Mutating a nanobody against a bacterial phosphoesterase

The site on this bacterial phosphoesterase poses a mixed chemical problem: leucines and isoleucines lie among glutamates and arginines, mostly on β-strands. A binder must cover the greasy patches without stranding the charges. All structures and binding effects described here are computed, not measured.

Target sequence: MLIGLISDTHGLLRPEALAALQGCERIIHAGDIGKPAVLDGLRALAPVDAIRGNIDTADWAQALPDRLDLQVGDLRVHVLHDLKELDIDPQAAGIDVVIAGHSHQPNIERRDGVLYINPGSAGPRRFRLPISLALLRPEGGNAQAELIRLD

Starting nanobody: QVQLQESGGGLVQAGGSLRLSCAASGRTFSTSAMGWFRQAPGKEREFVAAISSIVGRTKYVDSVKGRFTISRDNSKNTVYLEMNSLKPEDTAVYYCGAMLMTTLRYYREEDVDYWGQGTQVTVSS

Modelled complex:
Amino acid sequence: MLIGLISDTHGLLRPEALAALQGCERIIHAGDIGKPAVLDGLRALAPVDAIRGNIDTADWAQALPDRLDLQVGDLRVHVLHDLKELDIDPQAAGIDVVIAGHSHQPNIERRDGVLYINPGSAGPRRFRLPISLALLRPEGGNAQAELIRLD
Amino acid sequence: QVQLQESGGGLVQAGGSLRLSCAASGRTFSTSAMGWFRQAPGKEREFVAAISSIVGRTKYVDSVKGRFTISRDNSKNTVYLEMNSLKPEDTAVYYCGAMLMTTLRYYREEDVDYWGQGTQVTVSS
Repeated sequence: MLIGLISDTHGLLRPEALAALQGCERIIHAGDIGKPAVLDGLRALAPVDAIRGNIDTADWAQALPDRLDLQVGDLRVHVLHDLKELDIDPQAAGIDVVIAGHSHQPNIERRDGVLYINPGSAGPRRFRLPISLALLRPEGGNAQAELIRLD
Repeated sequence: QVQLQESGGGLVQAGGSLRLSCAASGRTFSTSAMGWFRQAPGKEREFVAAISSIVGRTKYVDSVKGRFTISRDNSKNTVYLEMNSLKPEDTAVYYCGAMLMTTLRYYREEDVDYWGQGTQVTVSS
């Protein structure tokens, strides 16, 4: 089972992002989608779970939640756009993976048995930040992830 | 921090085989792509092979395709390079590298976040 993690597309769906997501069974978008065409393009590859980000204020986005709690294989996954707004203790809540965007800073970090993933931004380049996305794979009792540089 | 230690180098006759190992210490092995680079005397360090962390996607420089095989064992935090049909042109110091971000292109030296110290491979005629 291979899960695509993408964020902060800001209306741009790069061909390199689609190539990196080939073979994913599901895709999770952590917000700042920008345009509905981004979701349409991702859905051509796999089912997409998406949340709203800061810029997703138009009518088409109002059906999207601000947060998601998902079961991915044996993993409990919490998705929010801005990690600074985390208002639960993921370990105490039985959450295995927290996915966030917003900062455009790709990162994978384990804290107290919880895996925190920011896939970075797959959208237009911002300053000197990388263009990236991530992959997630449940494996045994663990979550494995990798960052993919698109630029 | 990741620390990398290569082993398995040595002297071998042309047509022979060697298996290189790179043991990693640190917590980022399972999330990092791992690779091998080599540097012959008087030349720049060049990409040889890499393997991504969770998809296991491999890449090889054309000159070693079909002769070298990269693999990884995450339970041992170790990446391997199986080198078969060795040629004198393969003589080099072989370096293990860890890349925190993978890529769909060939890896370059600047993509490597952590380097090993290298192990000498010498192929005699």

Numbering runs sequentially along each chain, without an antibody scheme. Each round mutates the incumbent, the best design so far, and is compared with it. Mutated residues always belong to the binder.

Round 1. Problem: What does S30T+I54H+R105H do? Ile54, in CDR2, rests against target Leu2, Leu135 to Arg137 and Gln144 to Glu146, while Ser30 and Arg105 only graze target Ala145 and Asp151, respectively. Solution: The set is predicted to be strongly deleterious and is dropped. No reliable pose emerges. Polar histidine may suit the leucine patch poorly, though its effect is not isolated.

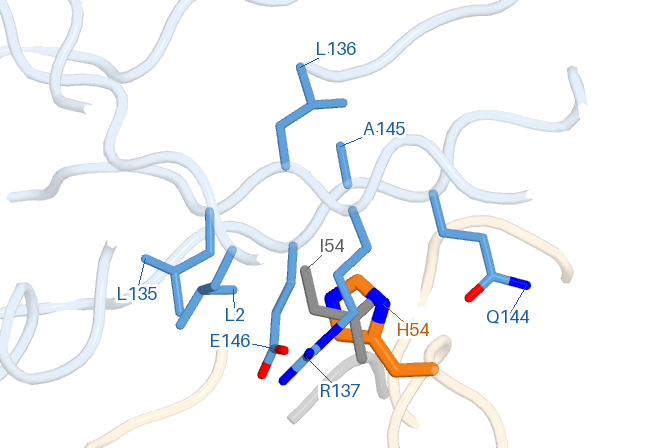
I54H beside target Leu2, Leu135, Arg137 and Glu146, with the old side chain gray, the new one orange and target residues blue. Only one of the repeated predictions is pictured each time, with dashes for its possible hydrogen bonds; the description keeps to bonds found in a majority of the models.

Round 2. Problem: How does I54L+T103I fare? Ile54 covers that same patch, and Thr103, in CDR3, brushes target Arg149. Solution: The pair is predicted to be neutral, so the incumbent stays. Leu54 keeps backbone hydrogen bonds to target Arg137 and Glu146 but loses Leu2 and Ala145, while Ile103 leans on Arg149. Gains and losses may cancel.

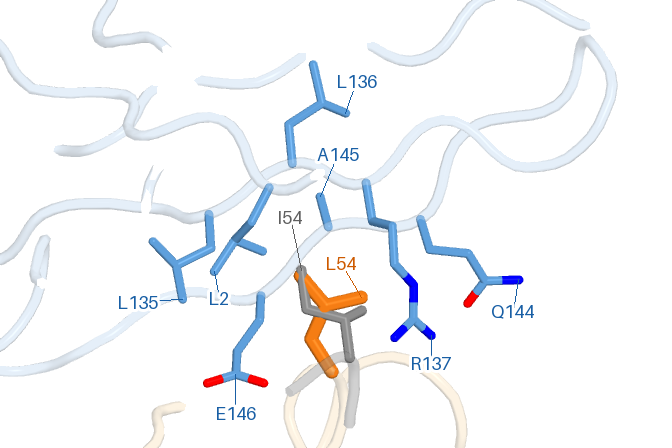
I54L among target Leu2, Leu135, Arg137 and Glu146.

Round 3. Problem: What follows from I54T+L104I? Besides Ile54, this changes Leu104, which lies against Ala19 and Ala20 of a target helix. Solution: The pair, predicted to be strongly deleterious, is discarded. The binder finds no dependable placement. Threonine puts a hydroxyl on a greasy surface, though the altered branching at 104 could also matter.

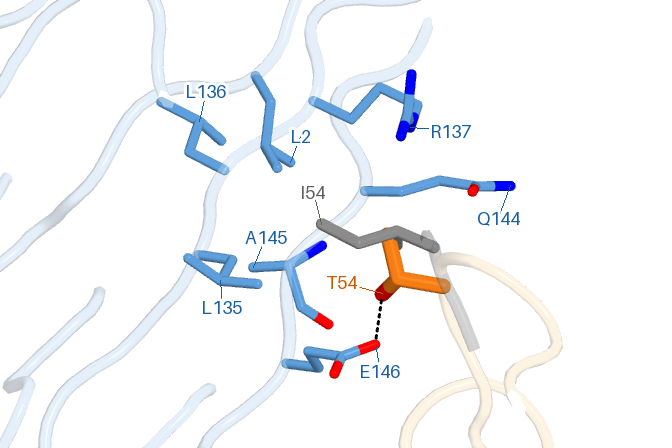
I54T with target Leu135, Arg137 and Glu146.

Round 4. Problem: What about S52Y+T103E? Ser52, in CDR2, makes glancing contact with target Glu146, as Thr103 does with Arg149. Solution: This is predicted to be strongly deleterious and is rejected. Glutamate could in principle pair with the arginine, but no credible complex forms. Crowding by the tyrosine is one possible cause.

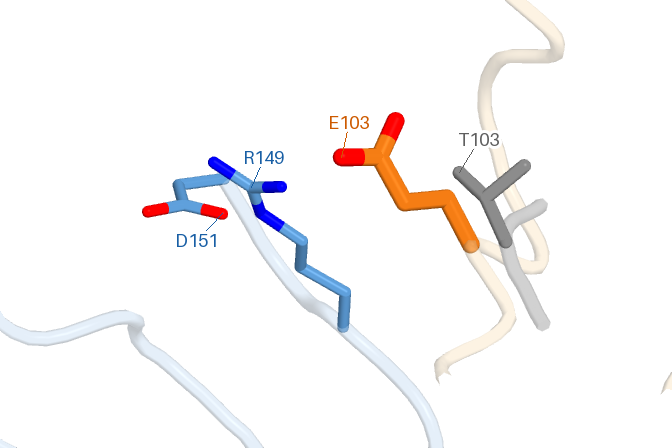
T103E near target Arg149 and Asp151.

Round 5. Problem: What does T103L+Y106G do to CDR3? Thr103 skims target Arg149, and Tyr106 has no lasting target contact. Solution: The pair is predicted to be beneficial and becomes the incumbent. Leu103 lies along Arg149, plausibly on its hydrocarbon stem. Binder Thr102 gains target Glu146 and Ile148 but gives up a hydrogen bond to Leu147. Similar shifts accompany neutral round 2, so they cannot fully explain the gain, and Gly106, still out of contact, may contribute.

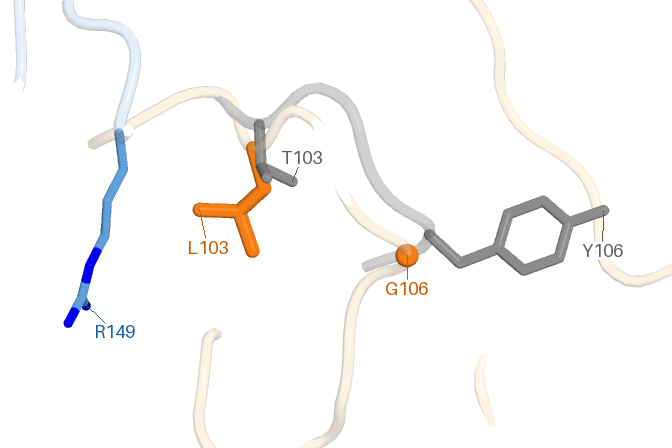
T103L+Y106G with target Arg149.

Round 6. Problem: How does I54Y+R57N compare? Ile54 sits against target Leu135 to Arg137 and Gln144 to Glu146, and Arg57, also in CDR2, grazes target Ala20 and Ile148. Solution: These mutations are predicted to be strongly deleterious and are dropped. There is no trustworthy pose. The aromatic ring may fit the space at 54 badly.

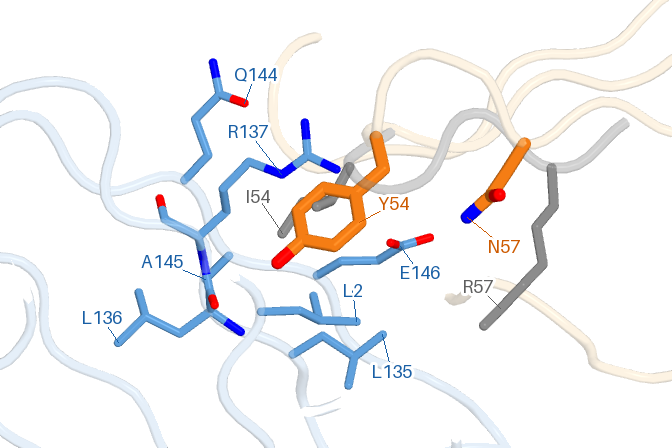
I54Y+R57N with target Leu135, Arg137 and Glu146.

Round 7. Problem: What comes of V55I+R57F? Val55 lightly touches target Leu2, Leu135, Arg137 and Glu146, and Arg57 brushes Ala20 and Ile148. Solution: The pair is predicted to be deleterious, leaving the incumbent in place. Ile55 settles against Leu2, but Phe57 finds no partner and binder Leu104 leaves target Glu16. The added greasy contact apparently cannot cover the cost.

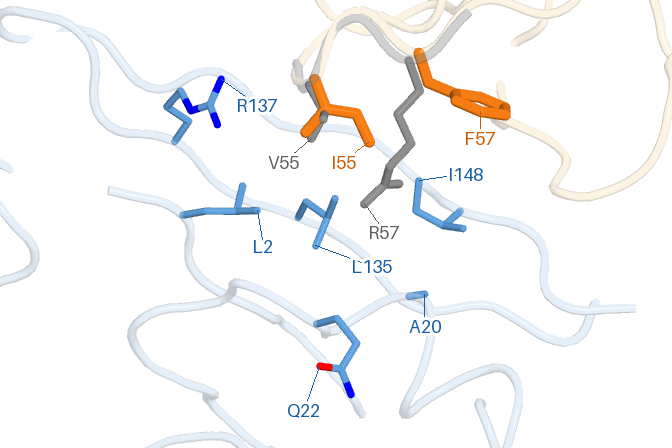
V55I+R57F near target Leu2, Ala20, Leu135 and Ile148.

Round 8. Problem: What does F29Y+S52P do? Phe29, in CDR1, has no stable target contact, and Ser52 just reaches target Glu146. Solution: Predicted to be strongly beneficial, the pair is carried forward. Tyr29 lies across target Ile108, Glu109 and Arg110 and hydrogen-bonds to Glu109. Binder Arg27 gains a salt bridge to Glu109, and binder Ser32 bonds to the backbone of target Leu147, although CDR2 loses some hydrogen bonds. The new hydroxyl may anchor CDR1, while Pro52, still only grazing Glu146, may stiffen CDR2.

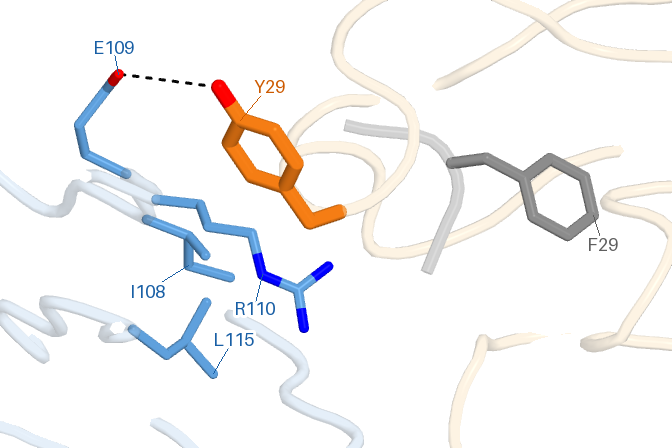
F29Y with target Ile108, Glu109, Arg110 and Leu115, the old binder laid onto the new pose.

Round 9. Problem: What happens with A33G+G56D? Neither Ala33 in CDR1 nor Gly56 in CDR2 steadily touches the target. Solution: The pair is predicted to be strongly deleterious and is set aside. Neither new residue makes contact, yet Arg27 loses its salt bridge and Tyr29 lifts off target Ile108 and Glu109. The effect looks indirect, perhaps through glycine loosening the base of CDR1.

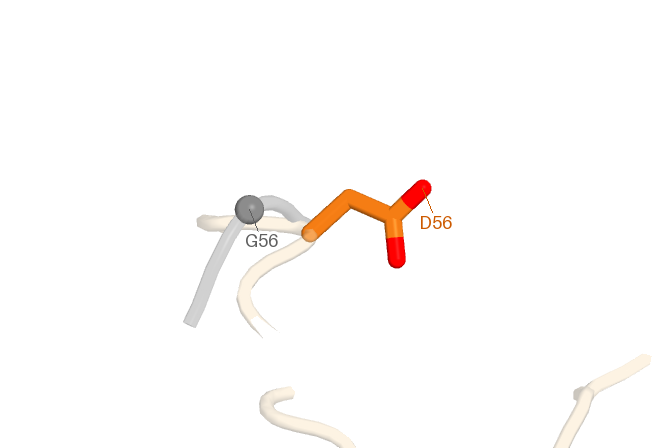
G56D, with no target residue close enough to draw.

Round 10. Problem: How does T31I+V55G+G56D fare? Thr31 in CDR1 and Gly56 lack steady contacts, and Val55 skims target Arg137. Solution: The trio is predicted to be beneficial and takes over as incumbent. Gly55 makes a backbone hydrogen bond to target Glu146, Ile31 brushes Ala145, and Asp56 stays clear. Glycine may let the loop turn closer to the strand. Since G56D is tolerated here, A33G becomes the likelier liability in round 9.

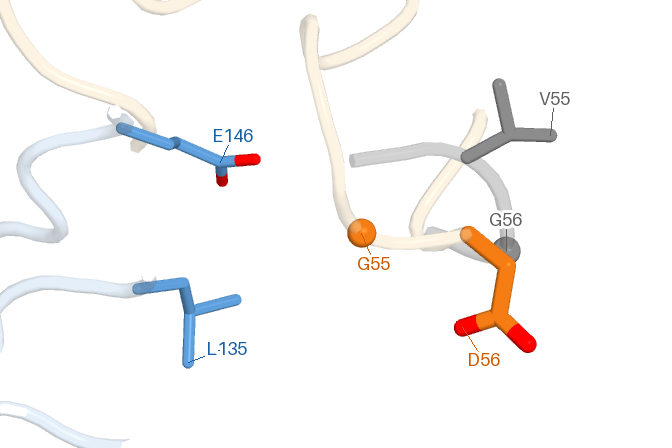
V55G+G56D with target Leu135 and Glu146, the old binder laid onto the new pose.

Round 11. Problem: What does R27K+L100I+T102I change? Arg27 forms a salt bridge with target Glu109, and Leu100, in CDR3, grazes Leu147. Thr102 hydrogen-bonds to Glu146, touches Ile148 and pairs backbones with Leu147 and Arg149. Solution: The set is predicted to be deleterious and is not kept. Lys27 misses Glu109 despite its charge, and Ile102 keeps the backbone pairing but has no hydroxyl for Glu146. Either loss could matter; Ile100 still only grazes Leu147.

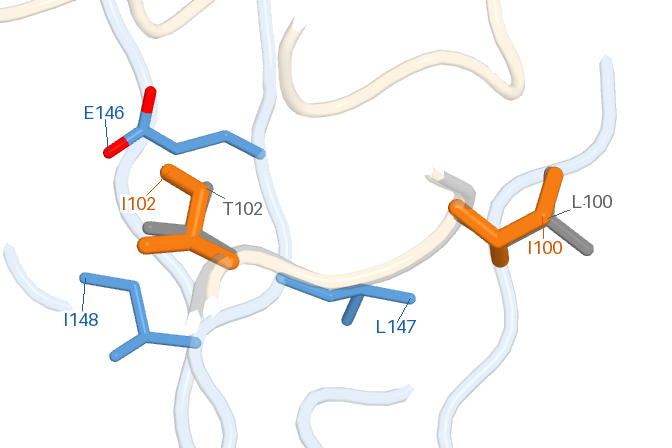
T102I+L100I with target Glu146, Leu147 and Ile148.

Round 12. Problem: What about S32V+L100V? Ser32 nestles against target Glu146 and Leu147 and bonds to the latter's backbone, while Leu100 brushes Leu147. Solution: The pair is predicted to be strongly deleterious, and the incumbent stands. No convincing pose results. Valine adds bulk and removes the hydroxyl at 32, a plausible cause.

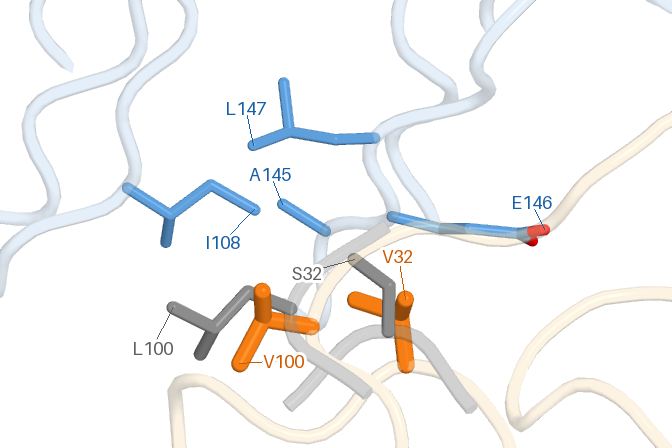
S32V+L100V near target Ala145, Glu146 and Leu147.

Round 13. Problem: What follows from Y29T+I54Y? Tyr29 covers target Ile108 to Arg110 and bonds to Glu109; Ile54 spans Leu135 to Arg137 and Gln144 to Glu146. Solution: This pair is predicted to be strongly deleterious and is dropped. Thr29 makes only glancing contacts, probably being too short. Tyr54 bonds to target Gln144 but abandons the leucines and its backbone hydrogen bonds, suggesting that the ring displaces the loop.

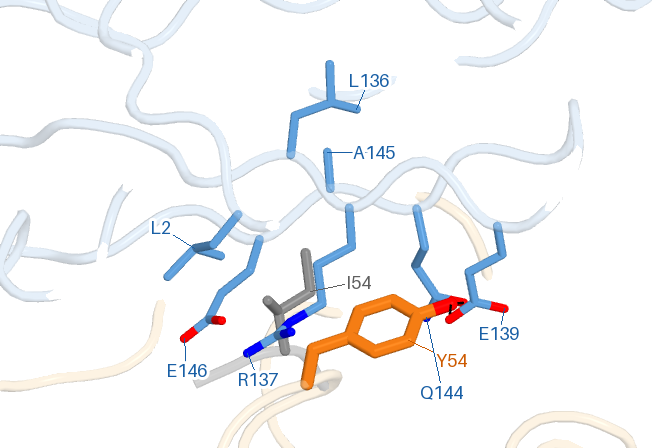
I54Y with target Leu136, Arg137, Gln144 and Glu146.

Round 14. Problem: What does Y29F+S32V do? Tyr29 hydrogen-bonds to target Glu109, and Ser32 to the Leu147 backbone. Solution: The mutations, predicted to be strongly deleterious, are discarded. Neither new residue holds the target, and Arg27 loses its salt bridge. CDR1 seems to rely on these hydroxyls, though their shares cannot be separated.

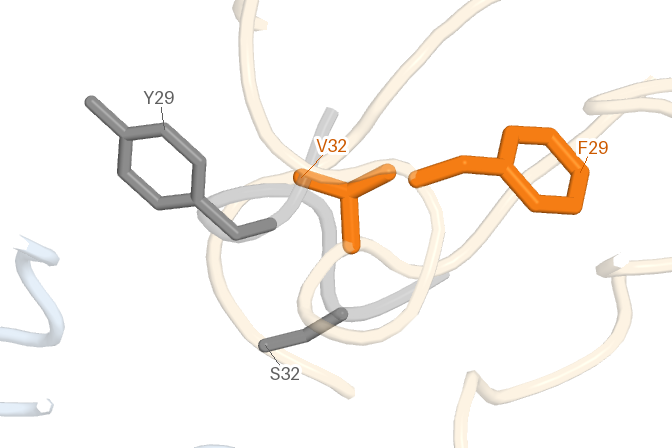
Y29F+S32V, the old binder laid onto the new pose, with no target residue near enough to draw.

Round 15. Problem: How does Y29S+S30Y+S32Y fare? Tyr29 rests on target Ile108 to Arg110, Ser30 grazes Ile108, and Ser32 sits against Glu146 and Leu147. Solution: The set is predicted to be strongly deleterious and is rejected. No reliable complex appears. Hydroxyls alone seem insufficient: serine probably lacks the reach at 29, and tyrosine may crowd 32.

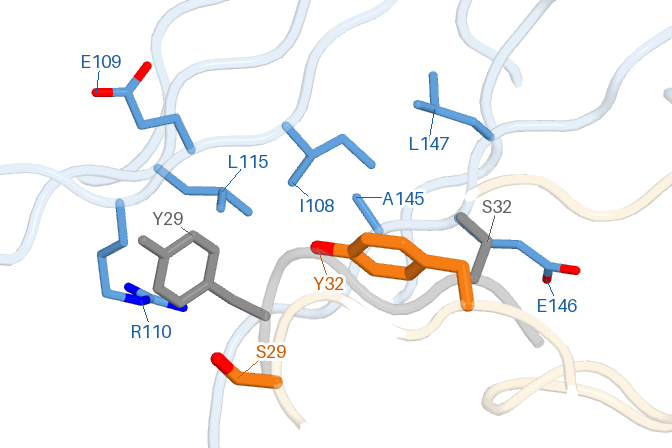
S32Y+Y29S with target Ile108, Glu109, Glu146 and Leu147.

Round 16. Problem: What comes of R27H+I31N? Arg27 pairs with target Glu109, and Ile31 brushes Ala145. Solution: The pair is predicted to be strongly deleterious, so the incumbent remains. Asn31 touches target Ile108 and bonds to the Ala145 backbone, but His27 makes no contact and Tyr29 loses its packing. Histidine, shorter and mostly uncharged, probably cannot replace arginine, and Asn31 may pull the loop aside.

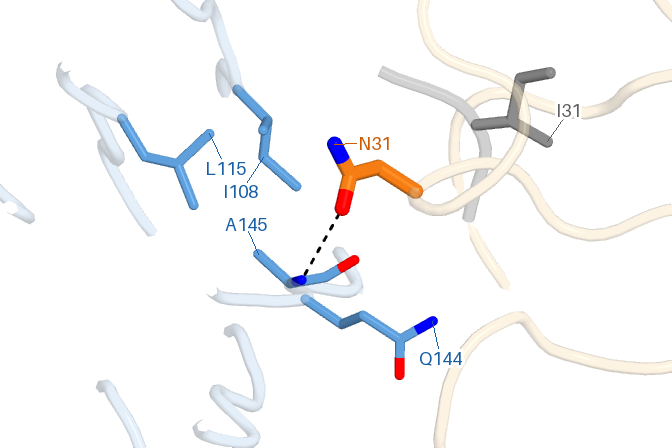
I31N near target Ile108, Gln144 and Ala145.

Round 17. Problem: What does I54V+L100D do? Ile54 lies on target Leu135 to Arg137 and Gln144 to Glu146, and Leu100 skims Leu147. Solution: The pair is predicted to be neutral and is not adopted. Val54 covers less surface but keeps Leu135 and its backbone hydrogen bonds, which may suffice. Asp100 also just skims Leu147, suggesting a peripheral position that can accept a charge.

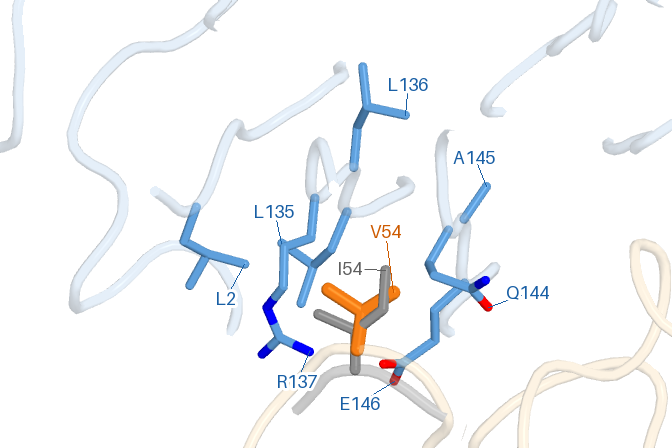
I54V among target Leu135, Arg137, Ala145 and Glu146.

Round 18. Problem: How does L100I+T102R compare? Leu100 grazes target Leu147, while Thr102 bonds to Glu146 and pairs with the strand backbone. Solution: This is predicted to be deleterious and is dropped. Arg102 keeps the pairing and gains a salt bridge to Glu146, but Gly55 loses its bond there, and binder Arg108 comes close to the like-charged target Arg149. These costs may outweigh the bridge. L100I, shared with round 11, could also be responsible.

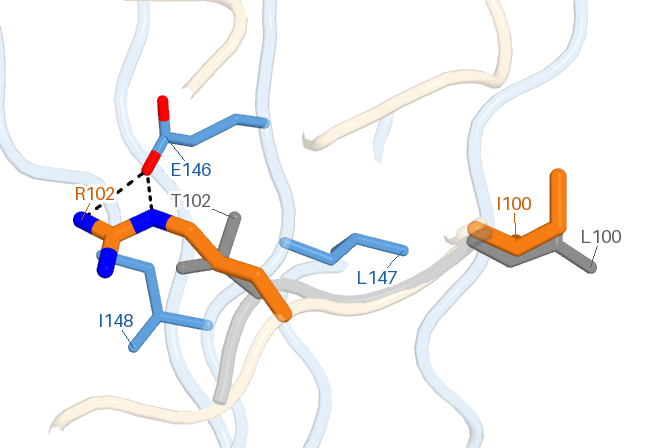
T102R+L100I with target Glu146, Leu147 and Ile148.

The best design is the round 10 incumbent, F29Y+T31I+S52P+V55G+G56D+T103L+Y106G. These mutations together are predicted to be strongly beneficial relative to the start, and the modelled interface is confident.

Final nanobody: QVQLQESGGGLVQAGGSLRLSCAASGRTYSISAMGWFRQAPGKEREFVAAIPSIGDRTKYVDSVKGRFTISRDNSKNTVYLEMNSLKPEDTAVYYCGAMLMTLLRGYREEDVDYWGQGTQVTVSS

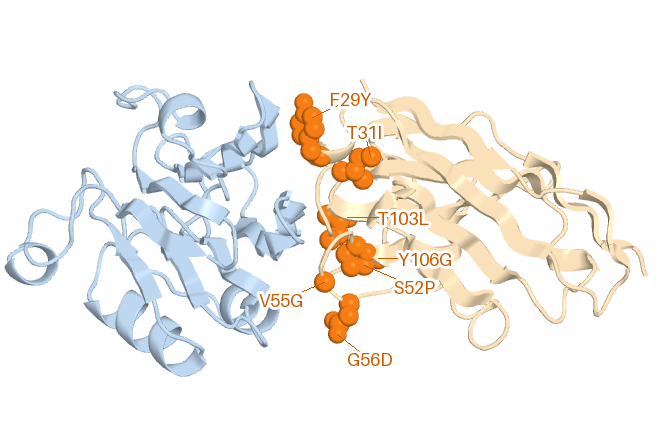
The whole final complex, target pale blue and binder pale orange, with side chains that differ from the start as orange spheres.

The predictions favor a binder that grips the target strand from Gln144 to Arg149 with all three loops. In CDR1 they favor arginine at 27 and tyrosine at 29, both engaging target Glu109, and a small serine at 32 to bond to the Leu147 backbone. In CDR2 they favor an aliphatic residue at 54 (isoleucine, with leucine or valine tolerated) against target Leu135, followed by glycine. In CDR3 they favor threonine at 102, which combines backbone pairing with a bond to target Glu146, flanked by hydrophobic Met101, Leu103 and Leu104.

They disfavor polar or aromatic side chains at 54, larger ones at 32, replacements for Arg27 or Tyr29, and glycine at 33. A new salt bridge or hydrogen bond is no sure gain when existing contacts are lost. Because every round combines mutations, each single-position preference remains an inference.